The surface that this nanobody covered on its target, a bacterial antibiotic biosynthesis monooxygenase, lay where helices met strands. It combined a patch of aromatic and aliphatic side chains with several charged ones. All structures and outcomes described here came from computed models of the interface, and none was measured.

Target sequence: MSEARVSNNKTEFAVIYQWLIKPGKETQFRKAWEGLTLLQMNNRGSRGSRLHKSEQGTWIAYAQWVDKKSWEASCEQKPEDEMWSQLMLDAVEDTWPPTFLAPIADHLMPEQLASQGLTGPHVKH

Starting nanobody: QVQLVESGGGLVQPGGSLRLSCAASGIDISIAITGWYRQAPGKQRELVARSYVLGSTYYADSVKGRFTISRDNDKSTVYLQMNSLKPEDTAVYYCNILSRSGSPFLFTRSWGQGTQVTVSS

Residues are numbered sequentially along each chain, without an antibody numbering scheme. In the starting model, the binder's CDR3 lay across the hydrophobic patch around target Y17, W19 and L89, while CDR2 met target K22 and the helix carrying Q86 and D90. Each mutant was made from the best design so far, called the reference, and compared with it.

## Mutant 1: positions 53 and 106

Changing V to P at position 53 and L to I at position 106 was predicted to be very harmful. In CDR2, V53 had rested against target Q86 and L89 and made a backbone hydrogen bond to D90. Proline, which has no backbone NH, kept no stable contact, and the salt bridge from binder R50 to target E93 also disappeared. In CDR3, I106 retained leucine's partners, so proline was the likelier cause, though neither change was tested alone.

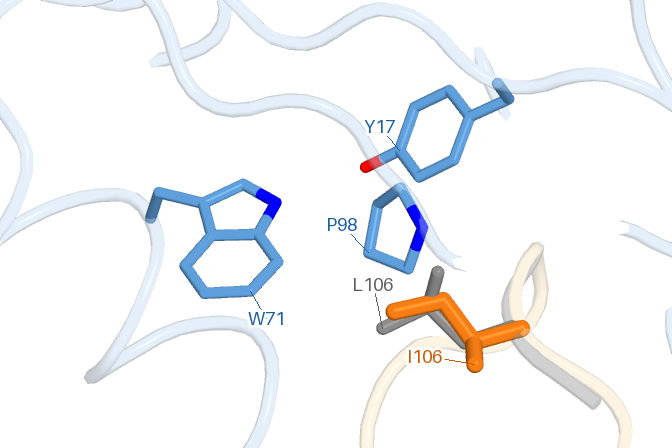
L to I at position 106 beside target Y17, W71 and P98, with the old side chain gray, the new one orange and target residues blue. These views use one predicted model apiece and draw its polar contacts as dashes; the text follows the consensus of the predictions, so the two can differ.

## Mutant 2: position 52

Y to F at position 52 was computed to be strongly unfavorable. This CDR2 tyrosine had lain against target K22 and D90, and without its hydroxyl the binder could not be placed reliably. A polar tip may matter among these charged neighbors.

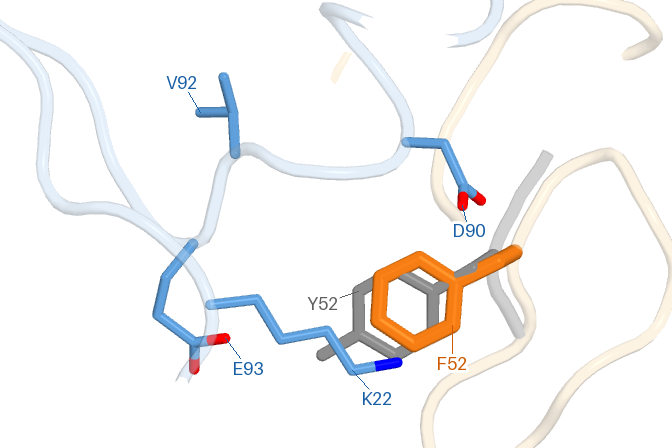
Y to F at position 52, overlaid on the reference pose, with target K22, D90, V92 and E93.

## Mutant 3: positions 100 and 103

Together, R to Y at position 100 and S to A at position 103 were predicted to be highly harmful. In CDR3, R100 had touched target P79, while S103 only grazed target Y17 and C75. The mutant had no dependable binding pose, and the loss of the charge could not be separated from that of the serine hydroxyl.

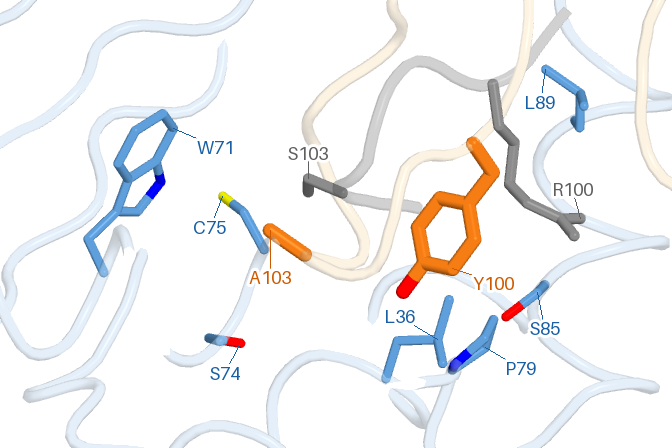
R to Y at position 100 and S to A at position 103, with target W71, C75, P79 and S85.

## Mutant 4: position 98

The change of L to N at position 98 was computed to be very unfavorable. L98 in CDR3 had packed against target L89, whereas asparagine found no lasting partner, and binder L54 also lost target L87. A polar amide was probably a poor substitute in a contact between leucines.

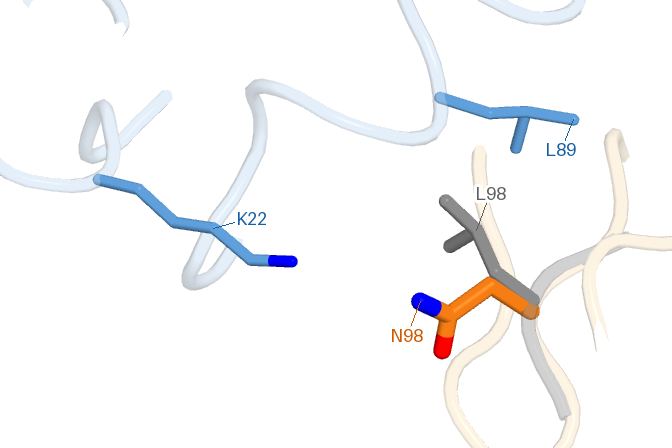
L to N at position 98, with the reference binder overlaid on the new pose, near target K22 and L89.

## Mutant 5: positions 52 and 105

Pairing Y to L at position 52 with F to W at position 105 was predicted to be severely harmful. F105 in CDR3 had nestled among target Y17, W19, W33, L36, Q40 and M88, and the mutant's placement was uncertain. Tryptophan may have been too large for that pocket, but losing binder Y52 could also explain the result.

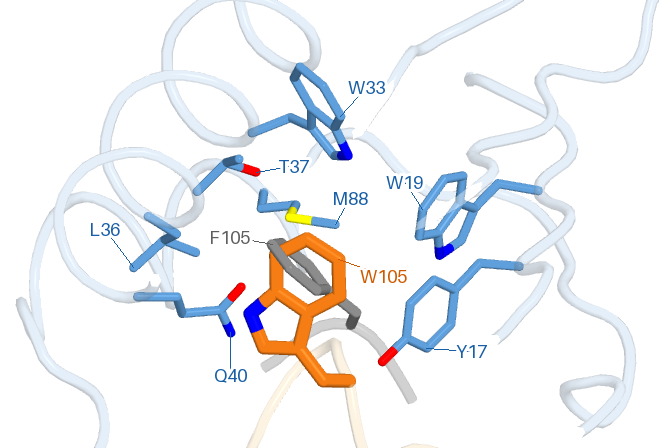
F to W at position 105 among target Y17, W19, W33, L36 and M88.

## Mutant 6: position 107

A strongly unfavorable effect was computed for F to D at position 107. This CDR3 ring had covered target W19, L89, V92 and T95, and no trustworthy pose emerged with aspartate. Burying a small charged group against this largely nonpolar surface would probably be costly.

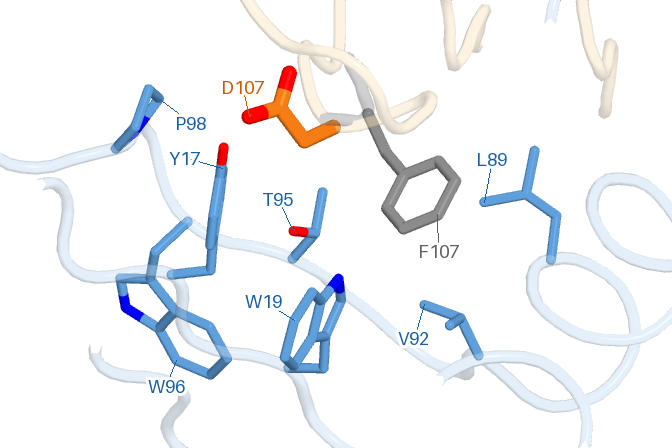
F to D at position 107, with target W19, L89, V92 and T95.

## Mutant 7: positions 32 and 58

Changing A to S at position 32 and Y to D at position 58 was predicted to be helpful. In CDR1, serine only brushed target L89, as alanine had, and position 58 in CDR2 had no stable contact before or after. The contacts therefore did not explain the gain or assign it to either change. Both were carried into the new reference.

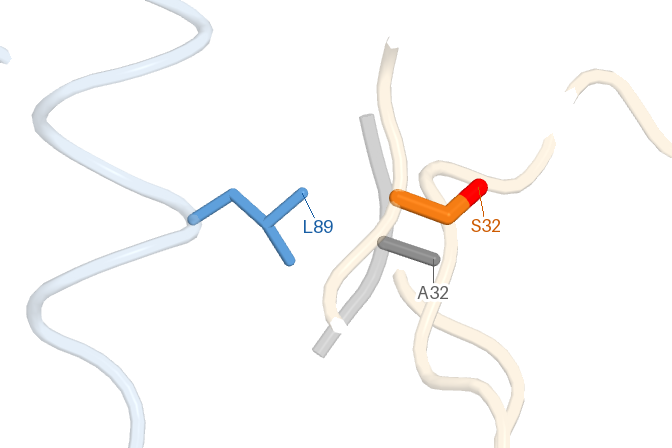
A to S at position 32 beside target L89.

## Mutant 8: positions 58 and 107

The combination of D to R at position 58 and F to P at position 107 was computed to be unfavorable. R58 formed a salt bridge with target E93, and CDR2 gained hydrogen bonds to target E93 and K22. Proline, however, kept only target L89 and T95, giving up W19 and V92. The new polar contacts may have partly offset the missing ring.

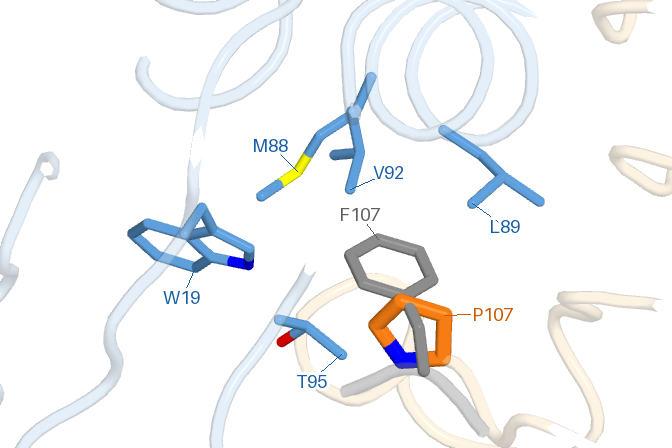
F to P at position 107, with target W19, M88, L89, V92 and T95.

## Mutant 9: position 107

F to M at position 107 was predicted to be very harmful. Methionine still reached target L89 and V92 but not W19 or T95, and binder F105 lost its backbone hydrogen bond to target W19. Hydrophobicity alone seemed insufficient: the flat ring may also have steadied the surrounding loop.

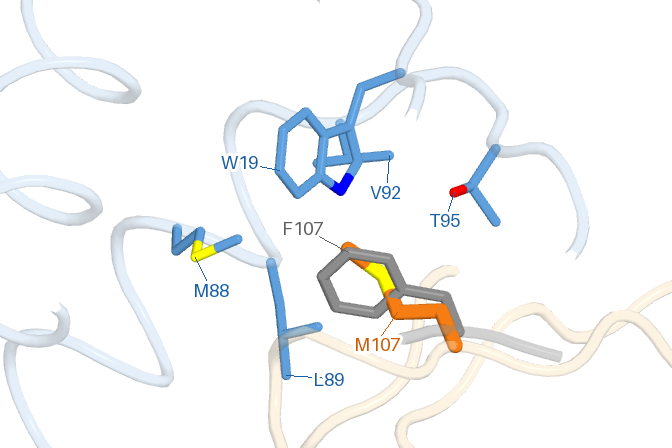
F to M at position 107 near target W19, L89, V92 and T95.

## Mutant 10: position 100

On its own, R to L at position 100 was computed to be highly unfavorable. In the current reference, arginine touched target P79, formed a salt bridge with E82 and hydrogen-bonded to S85. Leucine can supply neither polar interaction, which may be why the binder had no convincing pose.

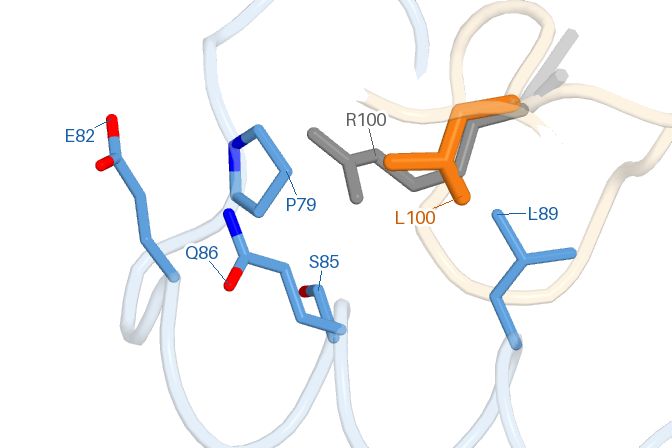
R to L at position 100, with target P79, E82 and S85.

## Mutant 11: positions 53 and 109

Making V to Y at position 53 alongside R to Y at position 109 was predicted to be severely harmful. V53 had sat against target Q86 and D90, and R109 in CDR3 had hydrogen-bonded to the backbone of target E93. The mutant could not be positioned with confidence, leaving crowding at the helix and loss of that bond as possible causes.

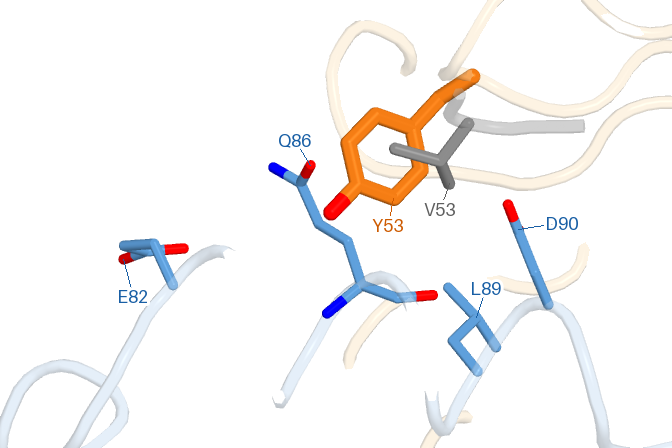
V to Y at position 53, overlaid on the reference pose, with target E82, Q86, L89 and D90.

## Mutant 12: positions 105 and 106

F to L at position 105 with L to Q at position 106 was computed to be strongly unfavorable. L105 preserved the backbone hydrogen bond to target W19 but no longer packed against W19, W33 or Q40. Q106 held target P98 and lost Y17 and W71. New contacts from binder S103 to those aromatics apparently could not make up for the thinner packing.

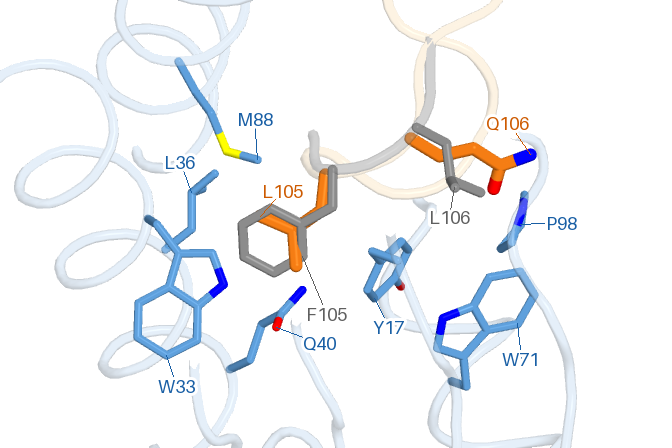
F to L at position 105 and L to Q at position 106, with target Y17, W33, L36, W71 and P98.

## Mutant 13: position 106

The change of L to V at position 106 was computed to be favorable. Valine stayed against target Y17 and P98 but no longer reached W71, so the contacts alone did not account for the improvement. Its compact, beta-branched side chain may have suited the loop's conformation while remaining nonpolar. This mutant became the reference.

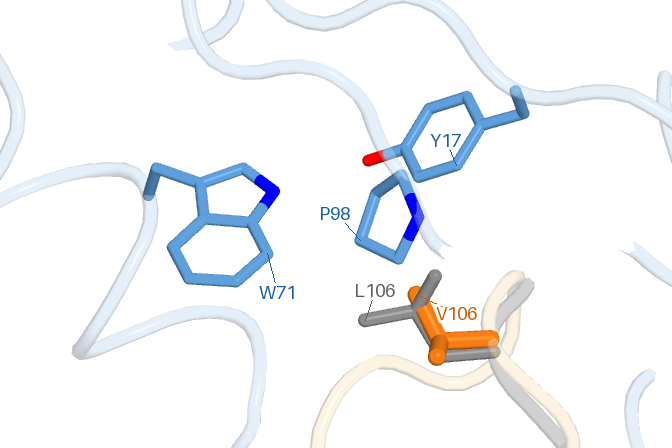
L to V at position 106, with target Y17, W71 and P98.

## Mutant 14: position 107

A very harmful effect was predicted for F to Q at position 107. Glutamine hydrogen-bonded to target W19 and T95 and still touched L89, but lost M88 and V92. In CDR2, R50 and V53 also let go of target E93 and D90, respectively. Hydrogen bonds appeared to be a poor exchange for broad aromatic packing.

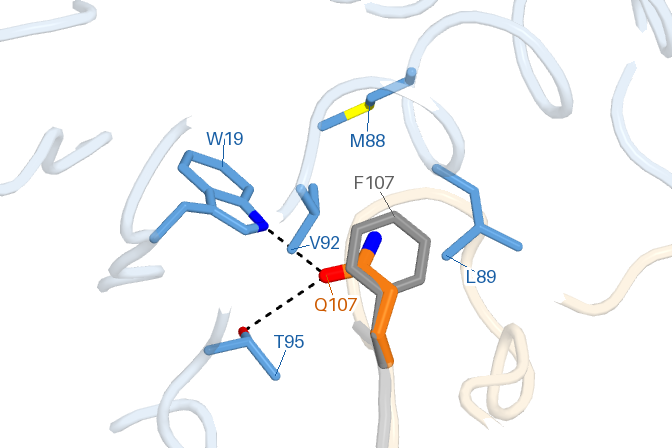
F to Q at position 107 beside target W19, M88, L89, V92 and T95.

## Mutant 15: position 105

F to P at position 105 was computed to be highly unfavorable. No reliable pose remained to inspect. Proline removed both the ring that had filled the target pocket and the backbone NH, probably disrupting the hydrogen bond to target W19 as well.

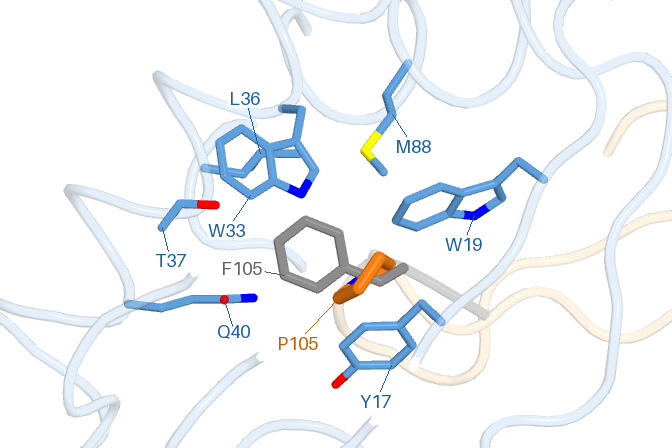
F to P at position 105 among target Y17, W19, W33, L36 and M88.

## Mutant 16: positions 98 and 107

Together, L to V at position 98 and F to E at position 107 were predicted to be very harmful. Both original residues had leaned on target L89, and the mutant's binding mode was unresolved. Earlier results at position 107 pointed to glutamate, although the shorter valine could have contributed.

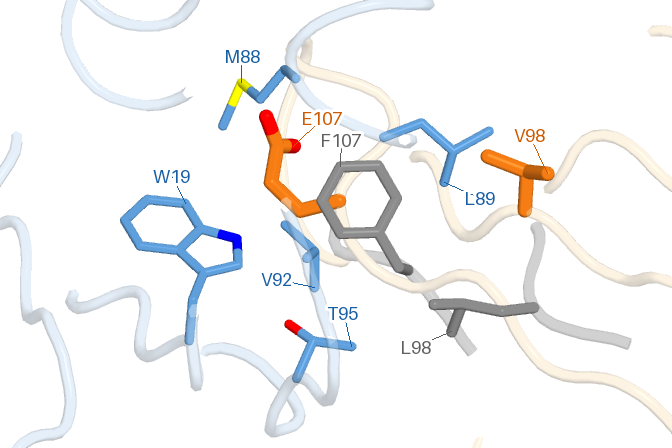
L to V at position 98 and F to E at position 107, with target W19, M88, L89 and V92.

## Mutant 17: position 100

Changing R to I at position 100 was computed to be strongly unfavorable. In this reference, arginine hydrogen-bonded to the backbone of target C75, whereas isoleucine simply rested on target S85. Arginine's partners varied between models, suggesting that its reach and polar tip mattered more than any particular pairing.

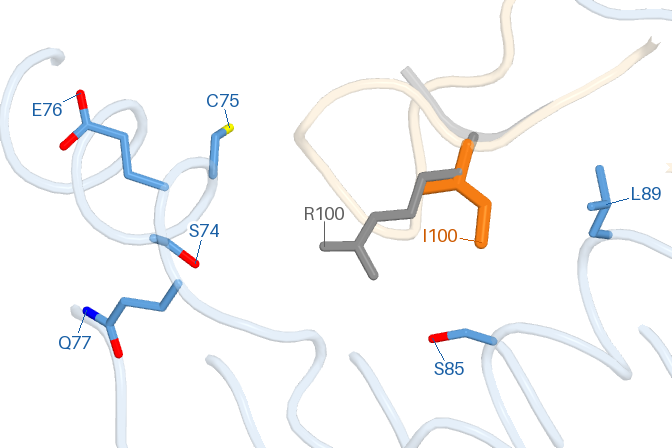
R to I at position 100 near target C75, E76, Q77 and S85.

## The resulting design

The best design was mutant 13, carrying A to S at position 32, Y to D at position 58 and L to V at position 106. It was computed to be far more favorable than the start, with a confidently predicted interface. Its model showed a salt bridge between binder D58 and target K22, a possible benefit that had not appeared in mutant 7.

Final nanobody: QVQLVESGGGLVQPGGSLRLSCAASGIDISISITGWYRQAPGKQRELVARSYVLGSTDYADSVKGRFTISRDNDKSTVYLQMNSLKPEDTAVYYCNILSRSGSPFVFTRSWGQGTQVTVSS

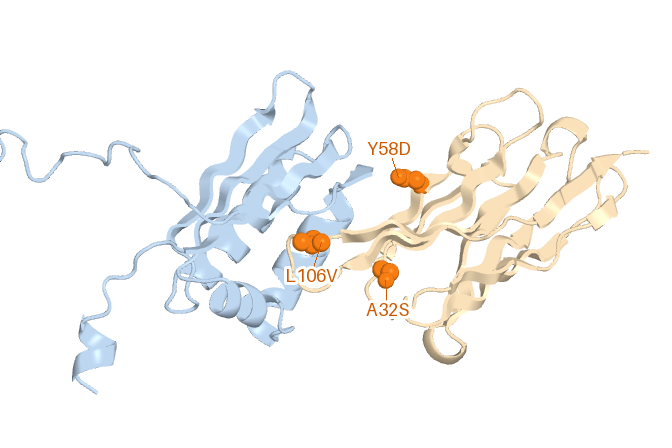
The whole final complex, with the target pale blue, the binder pale orange and side chains that differ from the start as orange spheres.

## What the target asked of a binder

The predictions favored a CDR3 anchored by phenylalanines: F105 in the pocket around target W19 and W33, with its backbone hydrogen bond intact, and F107 across target W19, L89 and V92. Between them, a compact nonpolar valine did best at position 106. Support came from binder L98 against target L89, a long, positively charged R100, and the hydroxyl-bearing ring of Y52 near target K22. Binder V53 and L54 held target D90 through backbone hydrogen bonds, while R50 and R109 met the acidic target residues E93 and D94. Binder S32 and D58 were favored as a pair.

The predictions argued against polar, charged or flexible replacements for F107, proline at position 105, a polar amide at position 98, aliphatic residues at position 100 and removal of the Y52 hydroxyl. Proline or tyrosine at position 53 also looked risky, though each was tried only alongside another change. No mutant that traded away an aromatic anchor came out ahead, even when it gained polar contacts.